Student: How does a binder grip a site where oily side chains lie among positively charged lysines and arginines? The target is a YdhG-like domain-containing protein from the Terrabacteria group.

Its sequence is: MGRRSADADRLVQELDHPLEEGIEELRQAILDVDPDLTEQVKWKAPSFVYDGEDRVTFRLRPGDRLQLVLHRGVRTRPDGAGFSFDDPSGLIAWAAPDRGVITLADLDAVREHRDAVVSLVDRWIRV

The starting minibinder, 74 residues long, is: SEEERMRRLLELLDRRAEELKELVKKGKISPKLFERYQDFQADVFFRWAAAGKTRLSPKNERKFQFFARVLARN

This is the structural model for those sequences.
Amino acid sequence: MGRRSADADRLVQELDHPLEEGIEELRQAILDVDPDLTEQVKWKAPSFVYDGEDRVTFRLRPGDRLQLVLHRGVRTRPDGAGFSFDDPSGLIAWAAPDRGVITLADLDAVREHRDAVVSLVDRWIRV
Amino acid sequence: SEEERMRRLLELLDRRAEELKELVKKGKISPKLFERYQDFQADVFFRWAAAGKTRLSPKNERKFQFFARVLARN
């Protein structure tokens, strides 16, 4: 069972987000992916760290949906030009080959796509 | 262009960080001013994450991390 950040707990509770239940379910599901995956608050949102880098960061504003930013941190990586990632689910809207966004419009979408999101996160943190 | 817009946002973020540093030195910082800076920093990050191909320099990387520690203490 992954360890939730107390700072992230407070941030989510104080935000009173319409999708709070989905946010909390996904936070825990993501942390359960790997015992070395940790959570912090960064950019005013829950952000999940693996191998020393933020790799998945929630975007909680605007409050009418839930978004997850998949990224490889803000530092330039040596494999940048050759990097690619296969998403058979089509859930990721890519801004760059190494940076994309999953958008979940409501609680039903969170629950419908939870397993696919968790599977993507499991693969994403290792590349 | 999106790249030019992002560059301008990063320049603005840098200016506001320098202004905030001066206010801290003068003892004139408030929790409200710091929170507004962090809201802007987060907005710029998410625009970068969603908006395209801009590569961040080491200077720009530090801009996204500036003052995170100060918020945790205040």

Tutor: It has to cover nonpolar surface while leaving the charges either paired or in water. Every structure here is computed, and every verdict on binding rests on a prediction, not a measurement.

At the start, the binder's second helix sets Phe45 and Phe46 against target Trp43 and its neighbours, while Glu35 and Asp39 form salt bridges with target Lys44. On the binder's third helix, Glu61 and Phe64 meet the loop carrying target Val74.

Student: What happens to the binder with threonine in place of Phe45 and tryptophan in place of Phe64?

Tutor: The pair is predicted to destabilize the complex greatly. Phe45 lies against target Trp43, His71 and Val74, and threonine probably cannot cover as much. The variant has no reliable placement, though, and neither swap can be blamed alone. The starting design remains the incumbent, the best so far, on which the next swaps are made.

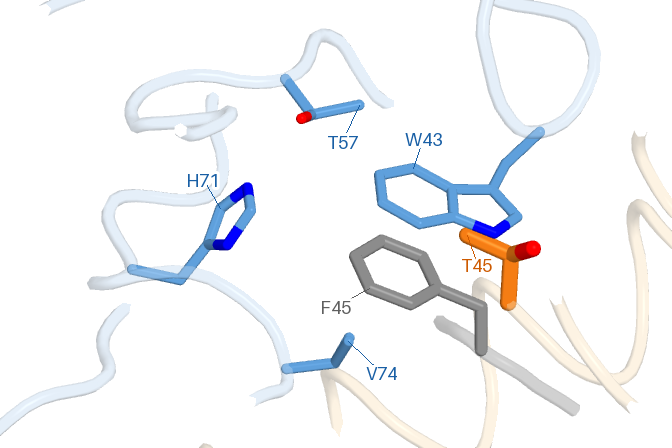
Threonine (orange) in place of Phe45 (gray), overlaid on the earlier pose, with target Trp43, His71 and Val74 (blue). Only one of the repeated predictions is pictured each time, with dashes for its possible hydrogen bonds; the text goes by what most predictions agree on, which may be fewer bonds.

Student: And isoleucine in place of Phe45, with leucine in place of Ala50?

Tutor: Again a large destabilization is predicted, with no trustworthy fit. Isoleucine is oily but lacks the flat ring, and leucine adds bulk where Ala50 only grazes target Arg59 and Ala95. Either could be responsible.

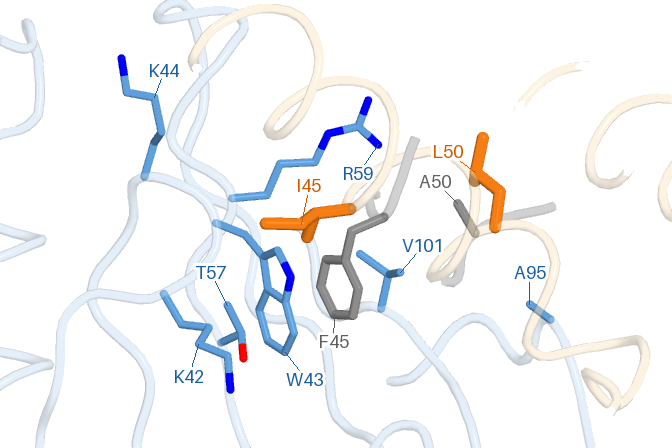
Isoleucine in place of Phe45 and leucine in place of Ala50, overlaid on the earlier pose near target Trp43 and Arg59.

Student: What about glutamine in place of Trp48?

Tutor: That is predicted to destabilize the complex. On the second helix, Trp48 leans on target Val74 and Arg99 and makes a backbone hydrogen bond to the latter. Glutamine merely brushes target Ala95 and Arg99, and the binder's neighbouring Ala49 loses its own bond to that arginine.

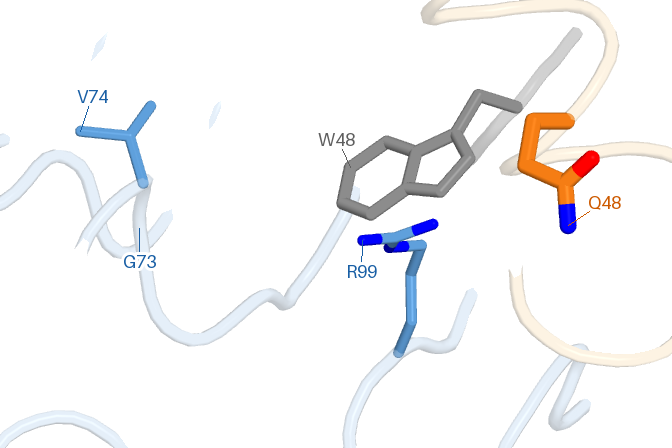
Glutamine in place of Trp48, beside target Val74 and Arg99.

Student: Glycine in place of Phe46, with glutamine in place of Ala49?

Tutor: A far less stable complex is predicted, with no dependable arrangement. Phe46 nestles among target Trp43, Thr57, Phe58, Arg59 and Val69. Glycine would vacate that space, while glutamine might crowd target Val69 and Arg99, which Ala49 touches.

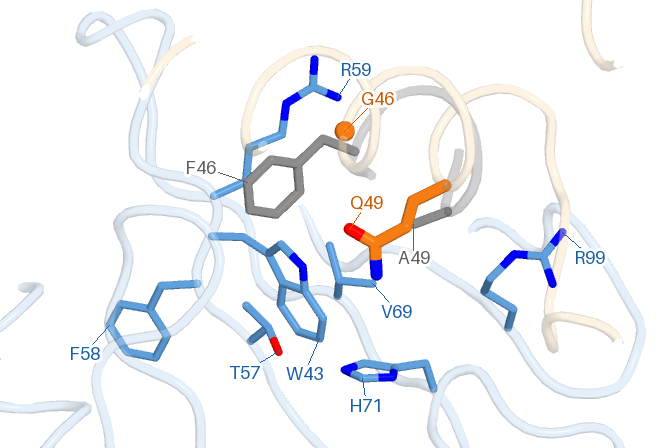
Glycine in place of Phe46 and glutamine in place of Ala49, overlaid on the earlier pose near target Trp43, Val69 and Arg99.

Student: How does aspartate in place of Trp48 fare?

Tutor: It is predicted to stabilize the complex, and this variant becomes the incumbent. Aspartate gives up the tryptophan's contacts and finds no steady partner, but the binder shifts. Its first helix now brings Arg7 and Leu10 onto target Val74, and Arg7 pairs with target Asp98. Since glutamine does not help, removing the ring seems insufficient; a negative charge may suit the surroundings of target Arg99.

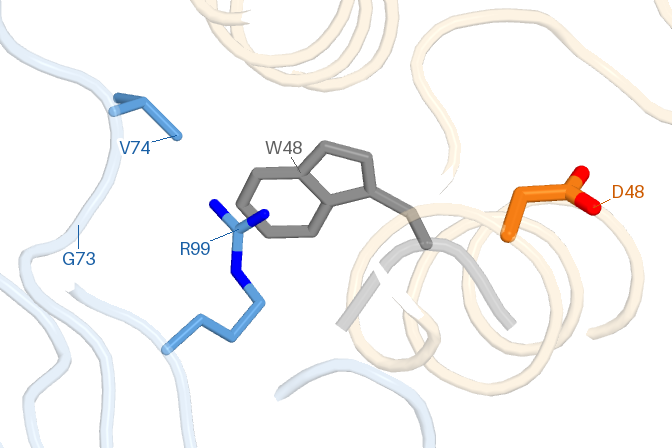
Aspartate in place of Trp48, with target Gly73, Val74 and Arg99.

Student: With Asp48 carried forward, what does aspartate in place of Glu3 do?

Tutor: Predicted stability is about unchanged, so the incumbent stays. Glu3, on the first helix, has no lasting contact, whereas aspartate forms a salt bridge with target Arg99. An exposed ion pair may gain little over contact with water.

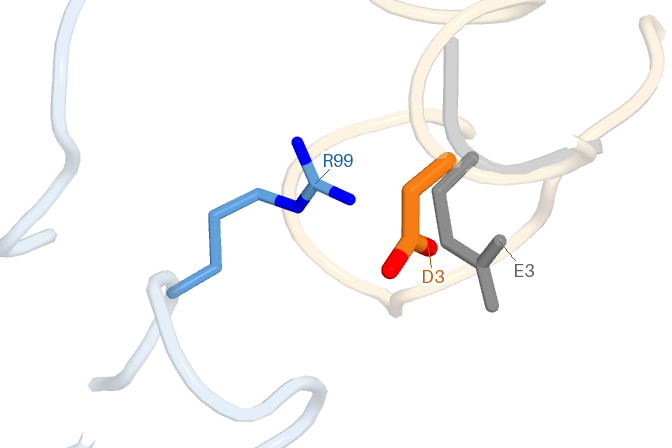
Aspartate in place of Glu3, with target Arg99.

Student: Suppose there is isoleucine in place of Phe45 and aspartate in place of Ala49.

Tutor: Together they are predicted to destabilize the complex severely, leaving its geometry uncertain. Phe45 now touches target Trp43, Thr57, Val69 and His71, and Ala49 makes a backbone hydrogen bond to target Arg99. Losing the ring, burying a charge, or both could explain it.

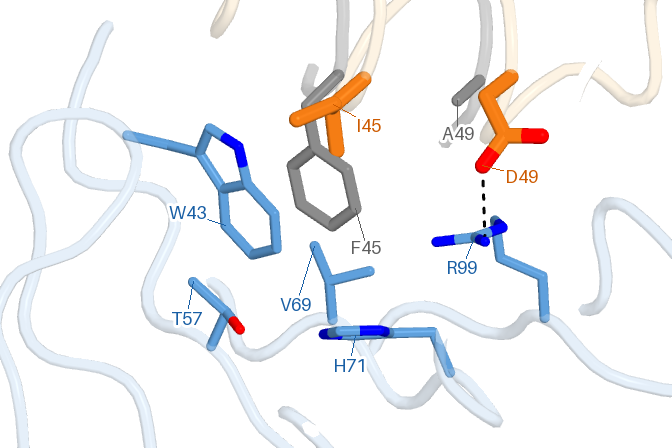
Isoleucine in place of Phe45 and aspartate in place of Ala49, with target Trp43, His71 and Arg99.

Student: And glutamine in place of Gly52?

Tutor: This swap is predicted to destabilize the complex greatly. The loop glycine hardly reaches target Ala95. Glutamine does rest on it, but the binder moves, and Arg7 and Leu10 lose their new contacts. The loop may need glycine's flexibility or small size.

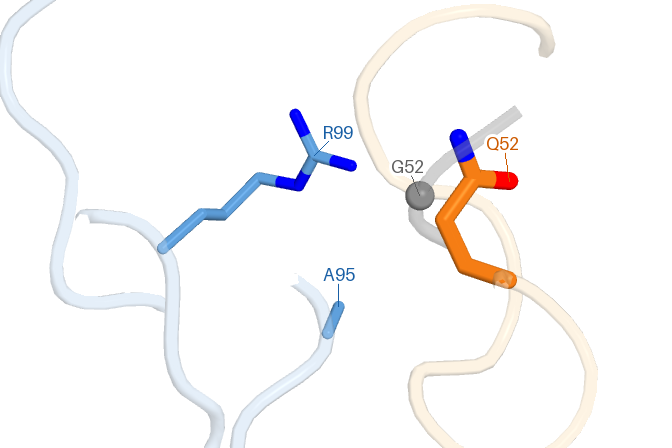
Glutamine in place of Gly52, near target Ala95 and Arg99.

Student: What of arginine in place of Gln38?

Tutor: The prediction is a less stable complex. Both side chains only skim target Lys44 from the second helix, and the binder's Arg7 even gains contact with target Gly73. The contacts do not explain the loss, though repulsion from the lysine is possible.

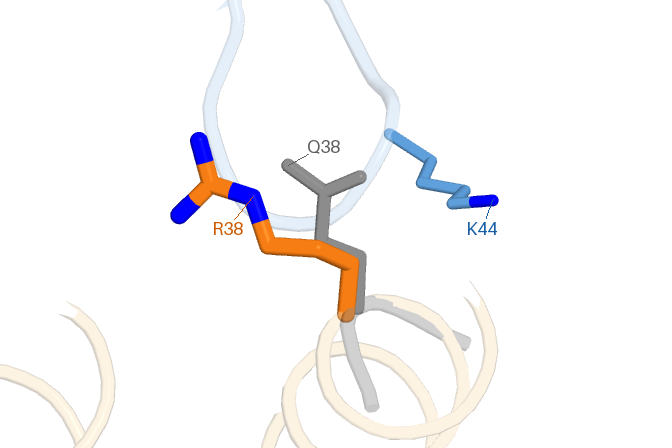
Arginine in place of Gln38, beside target Lys44.

Student: Tyrosine in place of Gln41?

Tutor: It is predicted to destabilize the complex sharply, and no credible placement emerges. Gln41, on the second helix, has only glancing contact with target Lys42 and Trp43. Perhaps a ring cannot fit there.

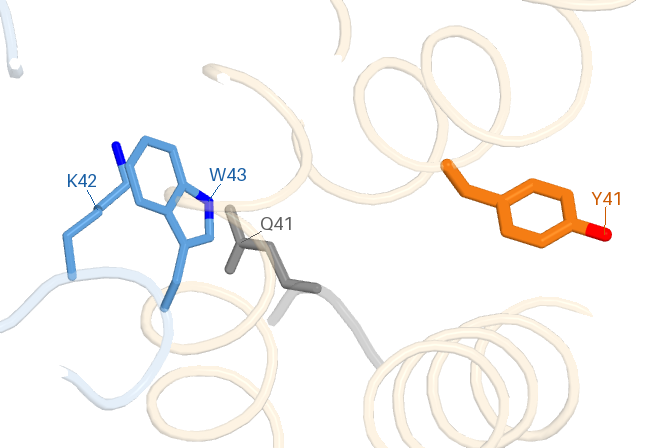
Tyrosine in place of Gln41, overlaid on the earlier pose beside target Lys42 and Trp43.

Student: How about isoleucine in place of Phe46 and tyrosine in place of Ala50?

Tutor: Strong destabilization is predicted, without a reliable fit. Branched isoleucine may fill the phenylalanine's space poorly, and tyrosine may be too large where Ala50 meets target Val69. Their effects cannot be separated.

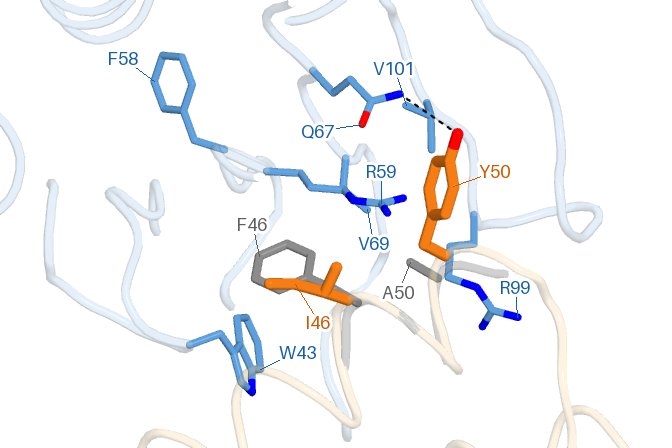
Isoleucine in place of Phe46 and tyrosine in place of Ala50, among target Trp43, Arg59 and Val69.

Student: Proline in place of Arg7, with arginine in place of Ala51?

Tutor: These are predicted to destabilize the complex greatly. Arg7 lies along target Val74, Arg75 and Thr76 and pairs with target Asp98; proline keeps none of this and may distort the helix. Where Ala51 grazes target Ala95, arginine brings a like charge near target Arg99. The binder also shifts, losing the salt bridge from its Asp14 to target Lys42.

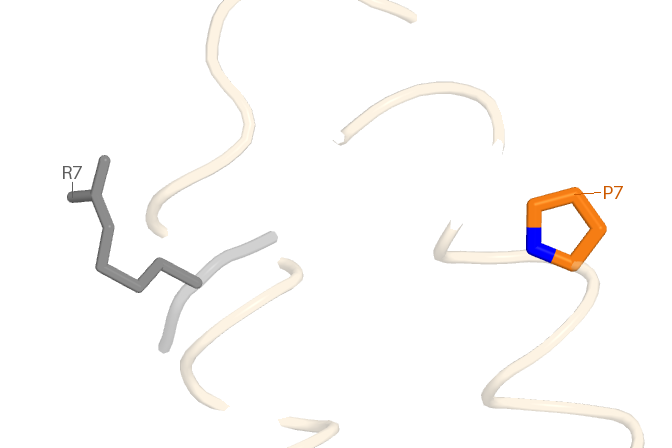
Proline in place of Arg7, with the old binder overlaid on the new pose and no target residue near enough to draw.

Student: What follows from glutamate in place of Arg7 and tryptophan in place of Phe45?

Tutor: The complex is predicted to be much less stable, and its arrangement is unresolved. Glutamate could repel target Asp98, the arginine's partner, while tryptophan could overfill the space beside target Trp43 and His71.

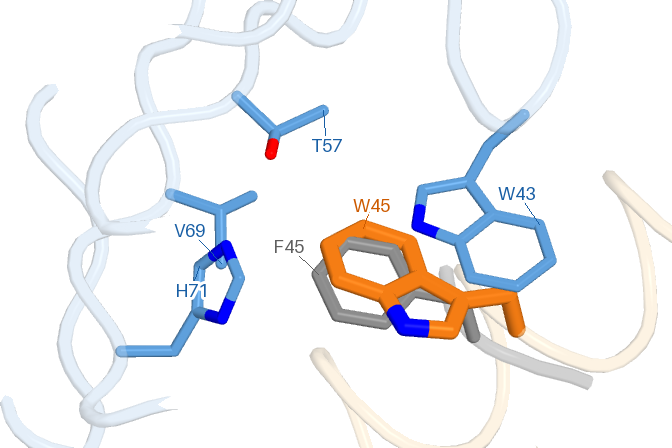
Tryptophan in place of Phe45, among target Trp43, Thr57, Val69 and His71.

Student: And methionine in place of Gln41?

Tutor: That is predicted to destabilize the complex heavily, with no convincing placement. Flexible methionine fares like tyrosine, so glutamine's polar amide may matter more than size. Its faint contacts with target Lys42 and Trp43 do not explain so large an effect.

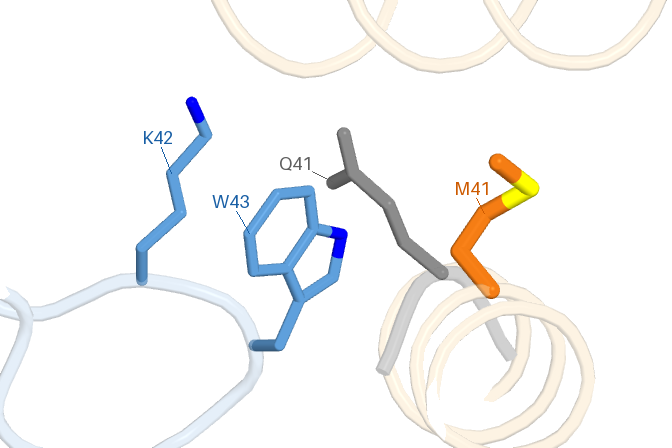
Methionine in place of Gln41, beside target Lys42 and Trp43.

Student: What about methionine in place of Ala49 and glutamate in place of Ala51?

Tutor: The pair is predicted to stabilize the complex greatly, and both join Asp48 in the incumbent. Ala49 offers just a backbone hydrogen bond, whereas methionine reaches across target His71, Val74 and Arg99. Glutamate trades a light touch on target Ala95 for a salt bridge with target Arg59. Added packing and charge pairing plausibly outweigh some lost contact with target Val69, but neither swap earns the credit alone.

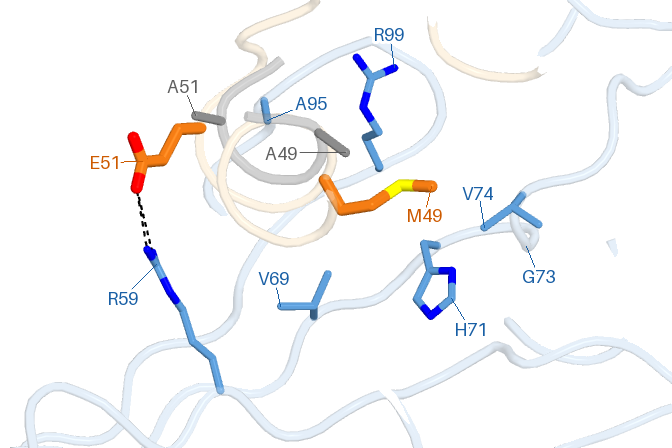
Methionine in place of Ala49 and glutamate in place of Ala51, with target Arg59, His71, Val74 and Arg99.

Student: From there, glutamine in place of Glu11 and tryptophan in place of Asp48?

Tutor: A large destabilization is predicted. In this incumbent, Asp48 has a salt bridge with target Arg99, and Glu11 rests on target Val74 and Arg75. Tryptophan replaces the bridge with packing, glutamine holds no steady contact, and the binder shifts.

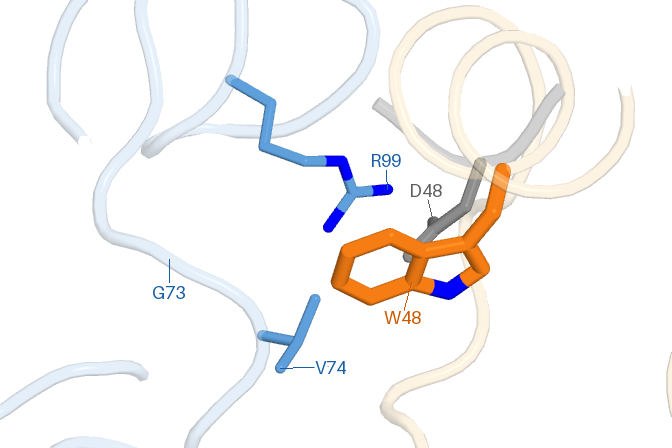
Tryptophan in place of Asp48, near target Val74 and Arg99.

Student: Glycine in place of Phe45, with valine in place of Phe46?

Tutor: This variant is predicted to destabilize the complex severely. Glycine scarcely meets target Trp43, and valine keeps target Trp43 and Arg59 but loses Thr57, Phe58 and Val69. The smaller residues probably leave the patch underfilled.

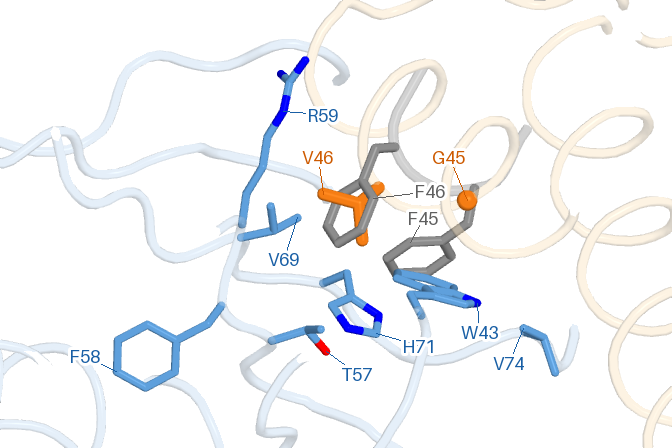
Glycine in place of Phe45 and valine in place of Phe46, with target Trp43, Thr57, Arg59 and Val69.

Student: What does tryptophan in place of Asp48 do by itself?

Tutor: Even alone, it is predicted to destabilize the complex greatly. The ring settles on target Val74 and Arg99, but the binder moves: the salt bridges from its Asp48 and Glu3 to target Arg99 vanish, and Arg7 leaves target Val74. This suggests that aspartate supports the orientation that engages the first helix.

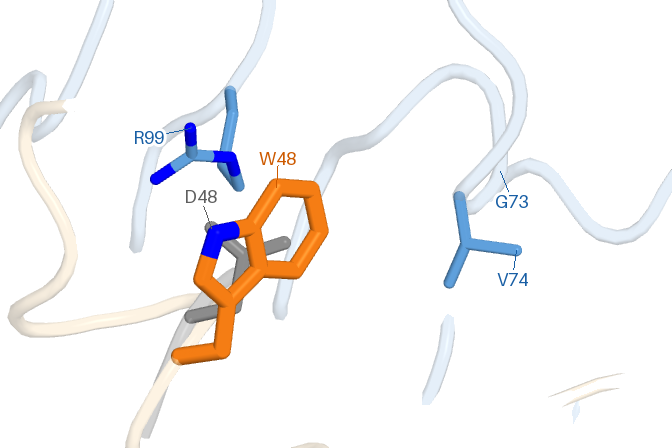
Tryptophan in place of Asp48, with target Gly73, Val74 and Arg99.

Student: And glutamate in place of Phe46?

Tutor: A far less stable complex is predicted, with no dependable fit. Although target Arg59 is close, the ring also lies against target Trp43, Phe58 and Val69, largely nonpolar company that probably suits a carboxylate poorly.

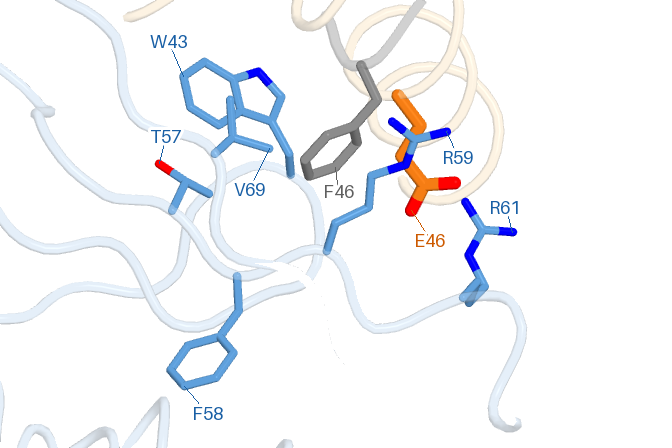
Glutamate in place of Phe46, among target Trp43, Phe58, Arg59 and Val69.

Student: Which design comes out best overall?

Tutor: The one with aspartate in place of Trp48, methionine in place of Ala49 and glutamate in place of Ala51. Its interface is confidently modelled, and its complex is predicted to be far more stable than the starting one.

Its sequence is: SEEERMRRLLELLDRRAEELKELVKKGKISPKLFERYQDFQADVFFRDMAEGKTRLSPKNERKFQFFARVLARN

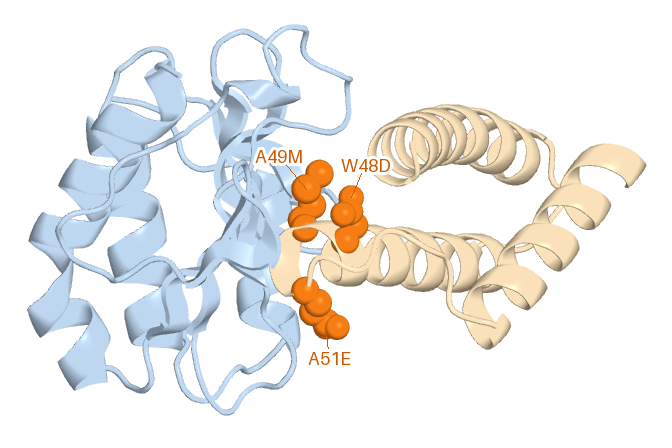
The whole final complex, with the target pale blue, the binder pale orange and side chains that differ from the start as orange spheres.

Student: So what does this target want from a binder?

Tutor: The predictions favor a nonpolar centre edged with acids. The binder's Phe45 and Phe46 cover target Trp43 and the adjoining strands, though only Phe46 is swapped alone, and Met49 extends the packing over target His71 and Val74. Around them, Asp14 pairs with target Lys42, Asp39 with target Lys44, Glu51 with target Arg59, and Glu3 and Asp48 with target Arg99. The first helix lays Arg7, Leu10 and Glu11 on target Val74.

They also favor keeping the binder's polar Gln41 and small Gly52. They argue against replacing either central phenylalanine, restoring tryptophan at position 48, or adding arginine at position 38 and possibly 51. An extra local contact seems a poor trade when it pulls the first helix off the target.